Nanobody swaps against Vibrio HxsD

The nanobody covered a mostly helical surface of HxsD, a His-Xaa-Ser system protein from Vibrio, where leucines and tyrosines lay among charged side chains beside a loop. Every structure and binding change described here was predicted by computation, and none was measured.

The target sequence: MCICNEEVEFDSRIFSKEAVLKACYDAALLATYEVRMTDGQIIVTFSPKSRDIASSDICDQIKTSVIDYQLREKIFEQTHNLKETLVKAALNEAGIK

The starting nanobody: QVQLQESGGGVVGPGGSLRLACAFSGRTFDIINVAWFRQTPGEERDFVAAIFMRTGKASYGDFVEGRFTITRDNAKNTVNLQMNFLKPEDTADYYCAAALRGSSSSNNVYWGQGTQVTVSS

Residues were numbered sequentially along each chain, not by an antibody scheme. Each mutant was made from, and compared with, the best nanobody so far, called the parent sequence. Swaps were carried forward only where stated.

1. The first mutant combined N to D at position 33 with S to L at position 59. N33 had touched target L30 and hydrogen-bonded to Q61, while S59 had met target D52 and I53. For this mutant, expected binding was far weaker than the parent sequence's. No reliable complex emerged, so the cause stayed unclear.

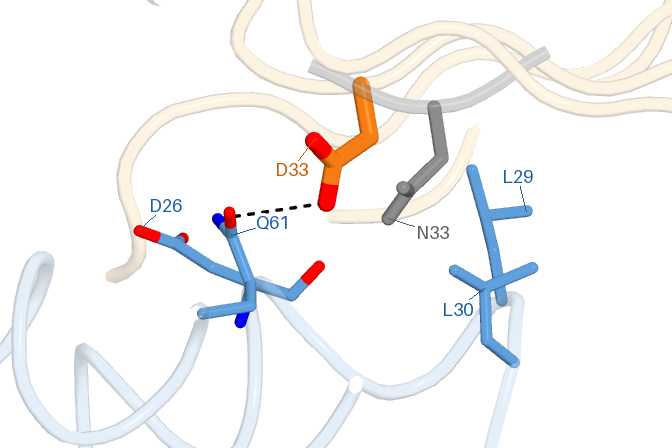
N to D at position 33 near target D26, L29, L30 and Q61, with the old side chain gray, the new one orange and target residues blue. The close-ups each come from a single predicted structure, whose polar contacts are dashed; a bond that most other predictions lack is treated as absent in the text.

2. Next came F to P at position 52 and S to Y at position 59. F52 had lain against target L30, I53, D57 and I58, and S59 against target D52 and I53. Predicted binding went up sharply, and this became the parent sequence. P52 only grazed target L30, but Y59 covered target I53 and D57, hydrogen-bonding to the latter. The tyrosine may have replaced the lost ring's packing, though neither swap was tested alone.

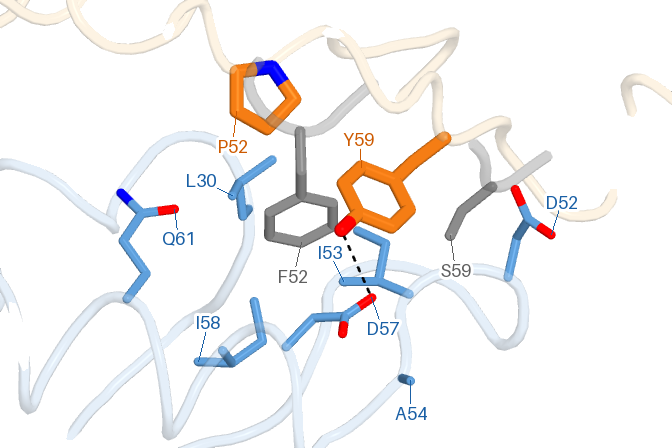
F to P at position 52 and S to Y at position 59, near target L30, I53 and D57.

3. A to V at position 98 accompanied G to F at position 102. A98 had skimmed target L29, and the G102 backbone had hydrogen-bonded to target Y69. The pair improved modelled affinity and was carried forward. F102 kept that bond and added packing against target K22, Y25 and Y69, while V98 stayed marginal. Covering those tyrosines probably helped, although the valine could also have contributed.

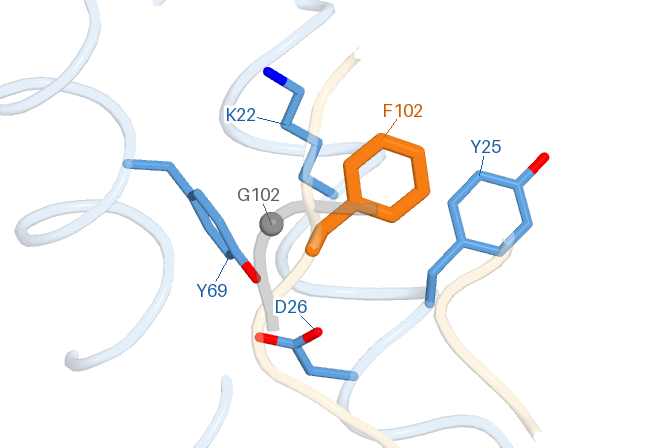
G to F at position 102, near target K22, Y25 and Y69.

4. The swaps were Y to A at position 59 and V to I at position 109. Y59 had engaged target I53 and D57, and V109 had brushed target Y25 and L29. Expected binding was weaker than the parent sequence's. A59 touched target D52 and I53 but not D57, a loss that perhaps outweighed I109's new packing against target L29.

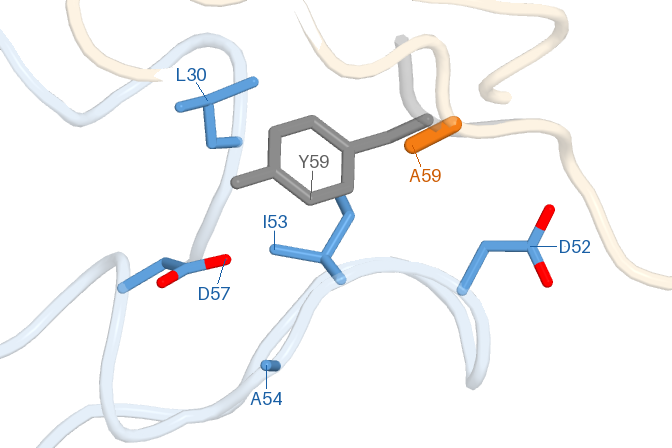
Y to A at position 59, near target D52, I53 and D57.

5. N to F at position 33 came with Y to S at position 59. N33 had touched target L30 and hydrogen-bonded to the D26 backbone, and Y59 had covered target I53 and D57. Predicted binding fell steeply. Without a dependable structure, neither swap could be singled out.

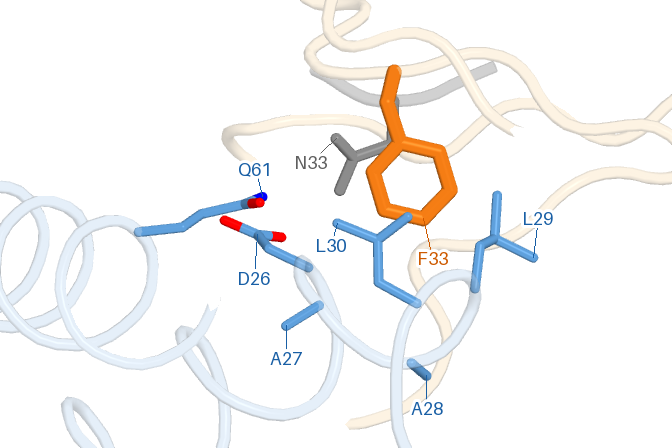
N to F at position 33, laid onto the parent sequence's pose near target D26, L30 and Q61.

6. This mutant carried A to L at position 99 and F to G at position 102. A99 had rested on target L29, and F102 on target K22, Y25 and Y69. The pair greatly weakened computed affinity. The binding geometry was uncertain, leaving crowding and loss of the ring as guesses.

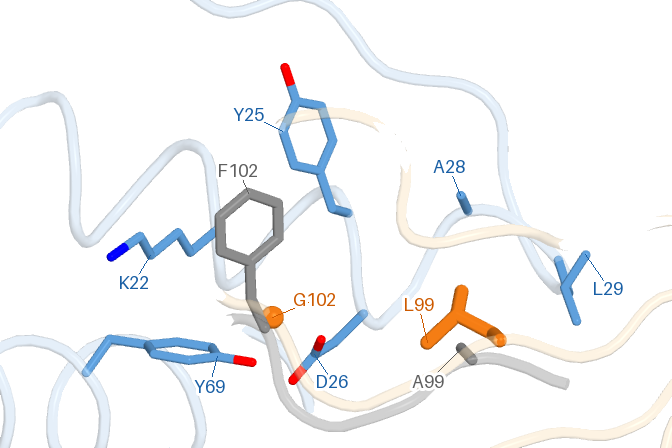
A to L at position 99 and F to G at position 102, near target Y25, L29 and Y69.

7. A lone swap, Y to W at position 59, replaced the ring lying on target I53 and D57. Expected binding was far weaker than the parent sequence's. The nanobody could not be placed reliably. Tryptophan is bulkier and lacks tyrosine's hydroxyl, and either difference might have mattered.

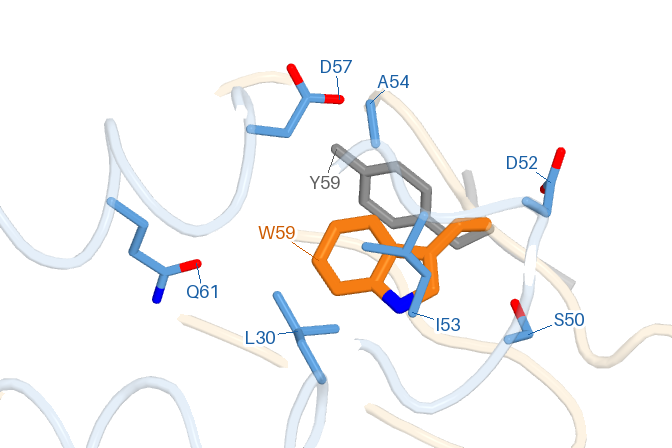
Y to W at position 59, laid onto the parent sequence's pose near target I53 and D57.

8. A to Q at position 99 changed a residue resting on target L29. Predicted binding went down. Q99 reached target D26 as well as L29, but nanobody N33 lost its contact with target L30, suggesting that a longer side chain disturbed the neighbouring fit.

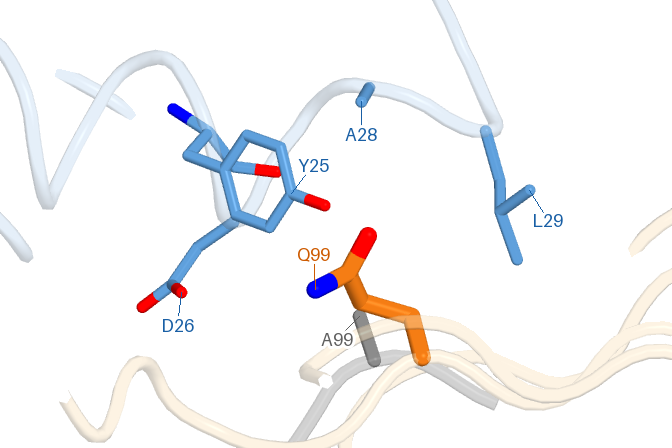
A to Q at position 99, near target D26 and L29.

9. N to R at position 33 was paired with A to M at position 97. N33 had met target D26 and L30, and A97 target L29. Together they severely weakened modelled affinity. No trustworthy complex resulted, though two enlarged side chains could plausibly have crowded the leucines.

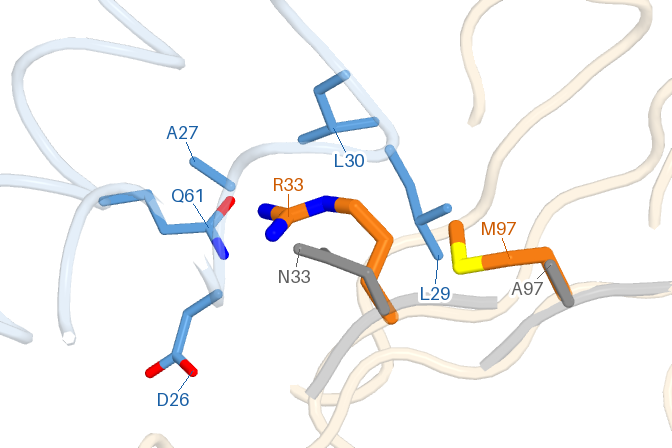
N to R at position 33 and A to M at position 97, laid onto the parent sequence's pose near target L29 and L30.

10. F to Y at position 102 joined V to W at position 109. F102 had covered target K22, Y25 and Y69, while V109 had scarcely reached target Y25 and L29. Expected binding was much weaker than the parent sequence's. Y102 kept the ring's contacts and W109 engaged target Y25 and A28, but nanobody N108 lost its hydrogen bond to target D26. The added bulk may have displaced it.

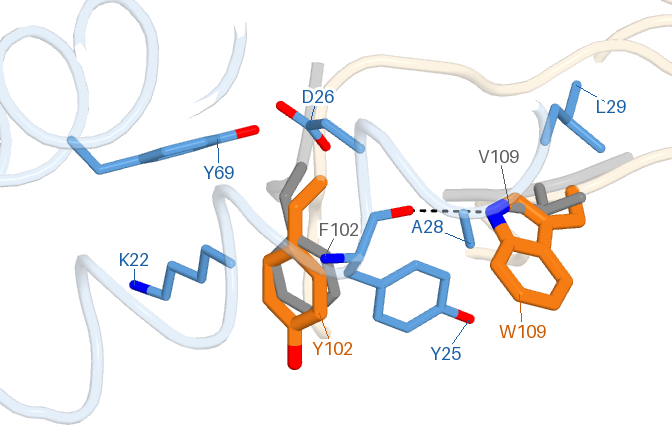
F to Y at position 102 and V to W at position 109, near target Y25, A28 and Y69.

11. A to E at position 35 altered another alanine touching target L29. Predicted binding dropped sharply. E35 still touched that leucine and formed a salt bridge with target K49, but nanobody F37 lost contact with both. The ion pair apparently could not repay the lost packing and the cost of putting charge against a leucine.

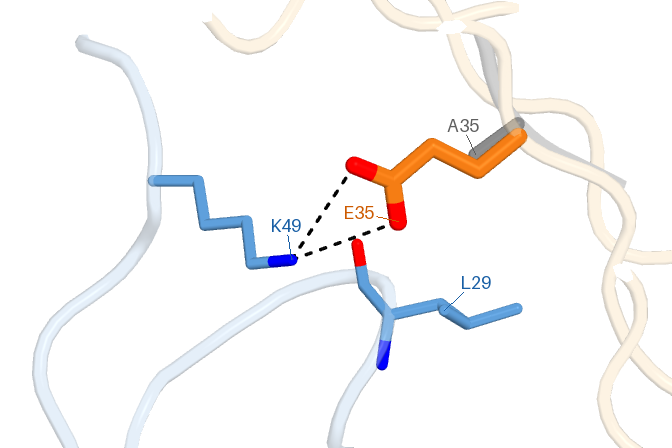
A to E at position 35, near target L29 and K49.

12. P to Y at position 52 replaced a residue that had only grazed target L30. The swap improved computed affinity and entered the parent sequence. Y52 lay against target Q61, nanobody A50 and Y59 gained contact with target L30, and nanobody R54 reached target T64. The whole CDR2 loop seemed to sit more snugly.

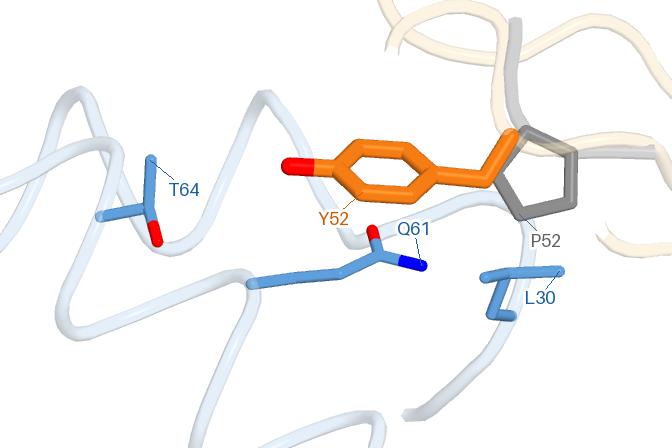
P to Y at position 52, near target L30, Q61 and T64.

13. A to Y at position 50 came with N to T at position 108. A50 had touched target L30, while N108 had touched target Y25 and hydrogen-bonded to D26. Expected binding was far weaker than the parent sequence's. With no credible geometry to inspect, crowding at target L30 remained a conjecture.

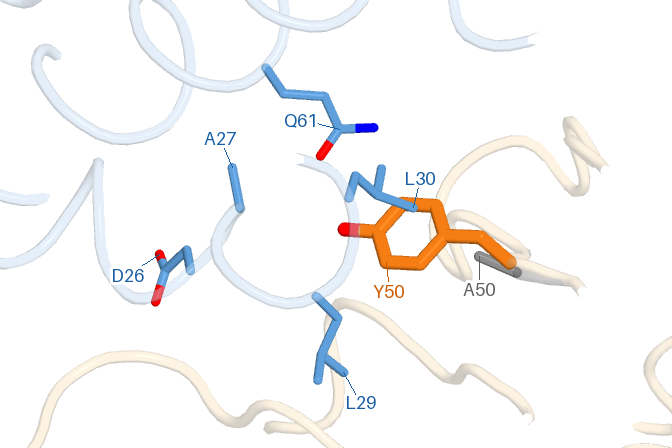
A to Y at position 50, laid onto the parent sequence's pose near target L29 and L30.

14. The swaps were V to M at position 98 and N to W at position 108. V98 had skimmed target L29, and N108 had engaged target Y25 and D26. Predicted binding declined. M98 remained peripheral, and W108 touched target Y25 without bonding to D26. Nanobody F102 lost its contact with that tyrosine, perhaps because the rings competed.

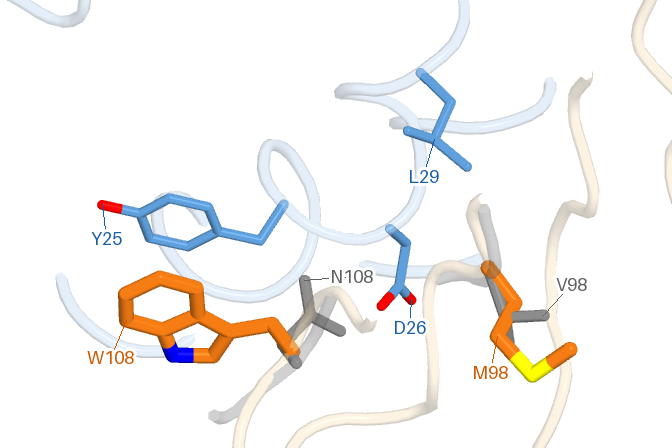
V to M at position 98 and N to W at position 108, near target Y25, D26 and L29.

15. Y to L at position 52 accompanied A to D at position 99. Y52 had rested on target Q61, and A99 on target D26 and L29. The pair greatly weakened modelled affinity. L52 hardly reached target Q61, and although D99 hydrogen-bonded to the target L29 backbone, nanobody N33 lost its bond to target D26. Lost packing and neighbouring negative charges may both have hurt.

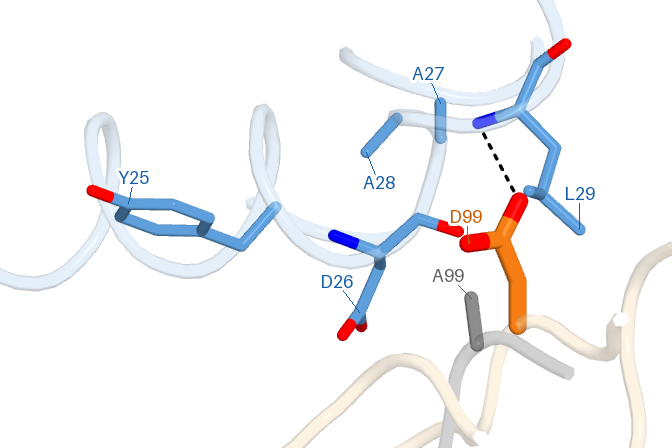
A to D at position 99, near target D26, A27 and L29.

16. This mutant combined N to Q at position 33 with R to Q at position 101. N33 had engaged target D26, L30 and Q61, and R101 had formed a salt bridge with target D68 beside Y69 and R72. Expected binding was much weaker than the parent sequence's. Q33 lacked the bond to the target D26 backbone, and Q101 traded the salt bridge for hydrogen bonds to target D68 and R72. Either loss could have been responsible.

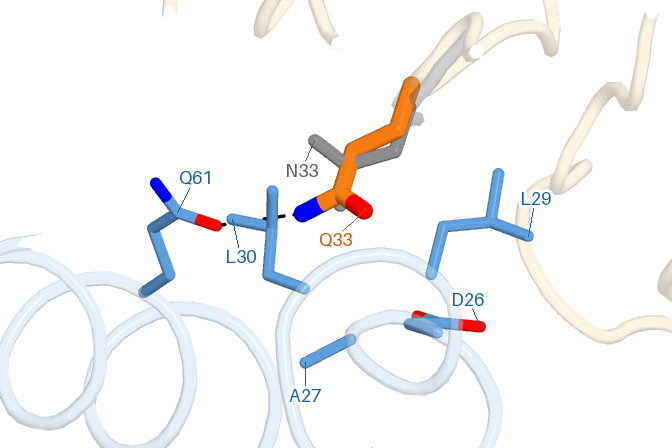
N to Q at position 33, near target D26, L30 and Q61.

17. Y to F at position 52 joined L to A at position 100. Y52 had lain against target Q61, and L100 had brushed target D26. Predicted binding went down. F52 touched target L30 and Q61, but nanobody A50, R54 and Y59 lost the contacts gained with Y52. The hydroxyl may have mattered, or L100 may have supported its own loop.

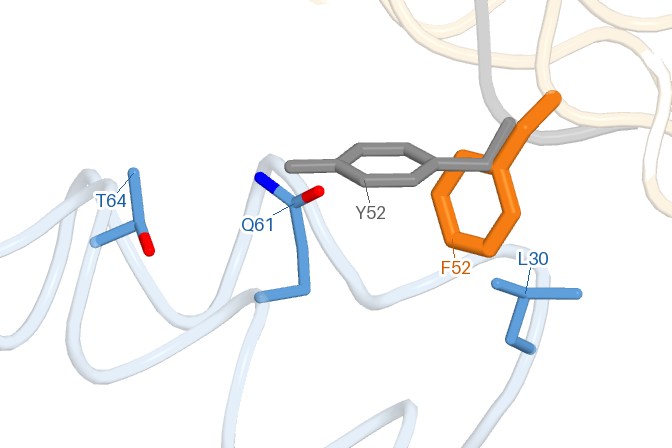
Y to F at position 52, near target L30, Q61 and T64.

18. Y to K at position 52, alone, replaced the ring against target Q61. The swap severely weakened computed affinity. K52 only skimmed target L30, D57 and Q61, and nanobody A50, R54 and A99 lost contacts. A flexible, charged chain was probably a poor substitute for a flat ring.

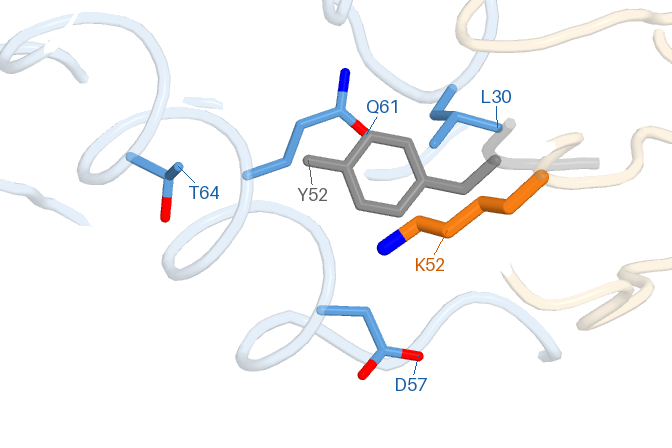
Y to K at position 52, near target L30, D57 and Q61.

19. N to K at position 33 came with F to S at position 102. N33 had engaged target D26, L30 and Q61, and F102 target K22, Y25 and Y69. Expected binding was far weaker than the parent sequence's. K33 made no bond to target Q61, and S102 gained hydrogen bonds to target D26 and Y69 but missed Y25. The new polar contacts apparently did not offset the losses.

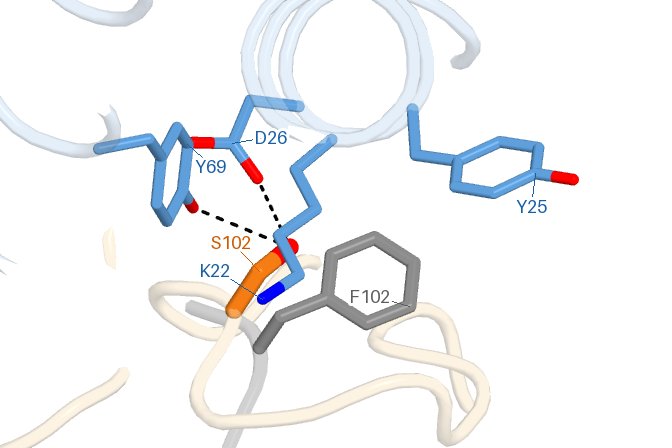
F to S at position 102, near target Y25, D26 and Y69.

The best design was mutant 12, with a confidently modelled interface and predicted binding far stronger than at the start. Its net swaps were F to Y at position 52, S to Y at position 59, A to V at position 98 and G to F at position 102.

Its sequence: QVQLQESGGGVVGPGGSLRLACAFSGRTFDIINVAWFRQTPGEERDFVAAIYMRTGKAYYGDFVEGRFTITRDNAKNTVNLQMNFLKPEDTADYYCAVALRFSSSSNNVYWGQGTQVTVSS

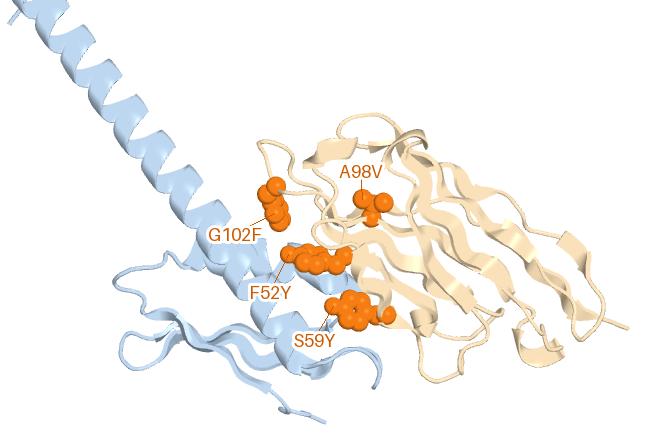
The whole final complex, with the target pale blue, the nanobody pale orange and side chains that differ from the start as orange spheres.

The predictions favored three aromatic side chains on the nanobody: Y52 against target Q61, Y59 across target L30, I53 and D57, and F102 over target K22, Y25 and Y69. Single swaps supported tyrosine over proline or lysine at 52, and over tryptophan at 59, whereas the case for F102 rested on paired swaps. Around target L29 and L30 they favored small side chains, with direct evidence for alanine at nanobody positions 35 and 99 and only paired evidence at 50 and 97.

The favored design also kept its polar anchors, although these were never swapped alone: N33 bonding to target D26 and Q61, N108 to target D26, and R101 pairing with target D68. Nanobody F37, F47, K57 and D62 supplied further packing and salt bridges but went untested. The predictions argued against adding bulk or charge beside the target's leucines, and against giving up ring packing to gain a hydrogen bond or salt bridge.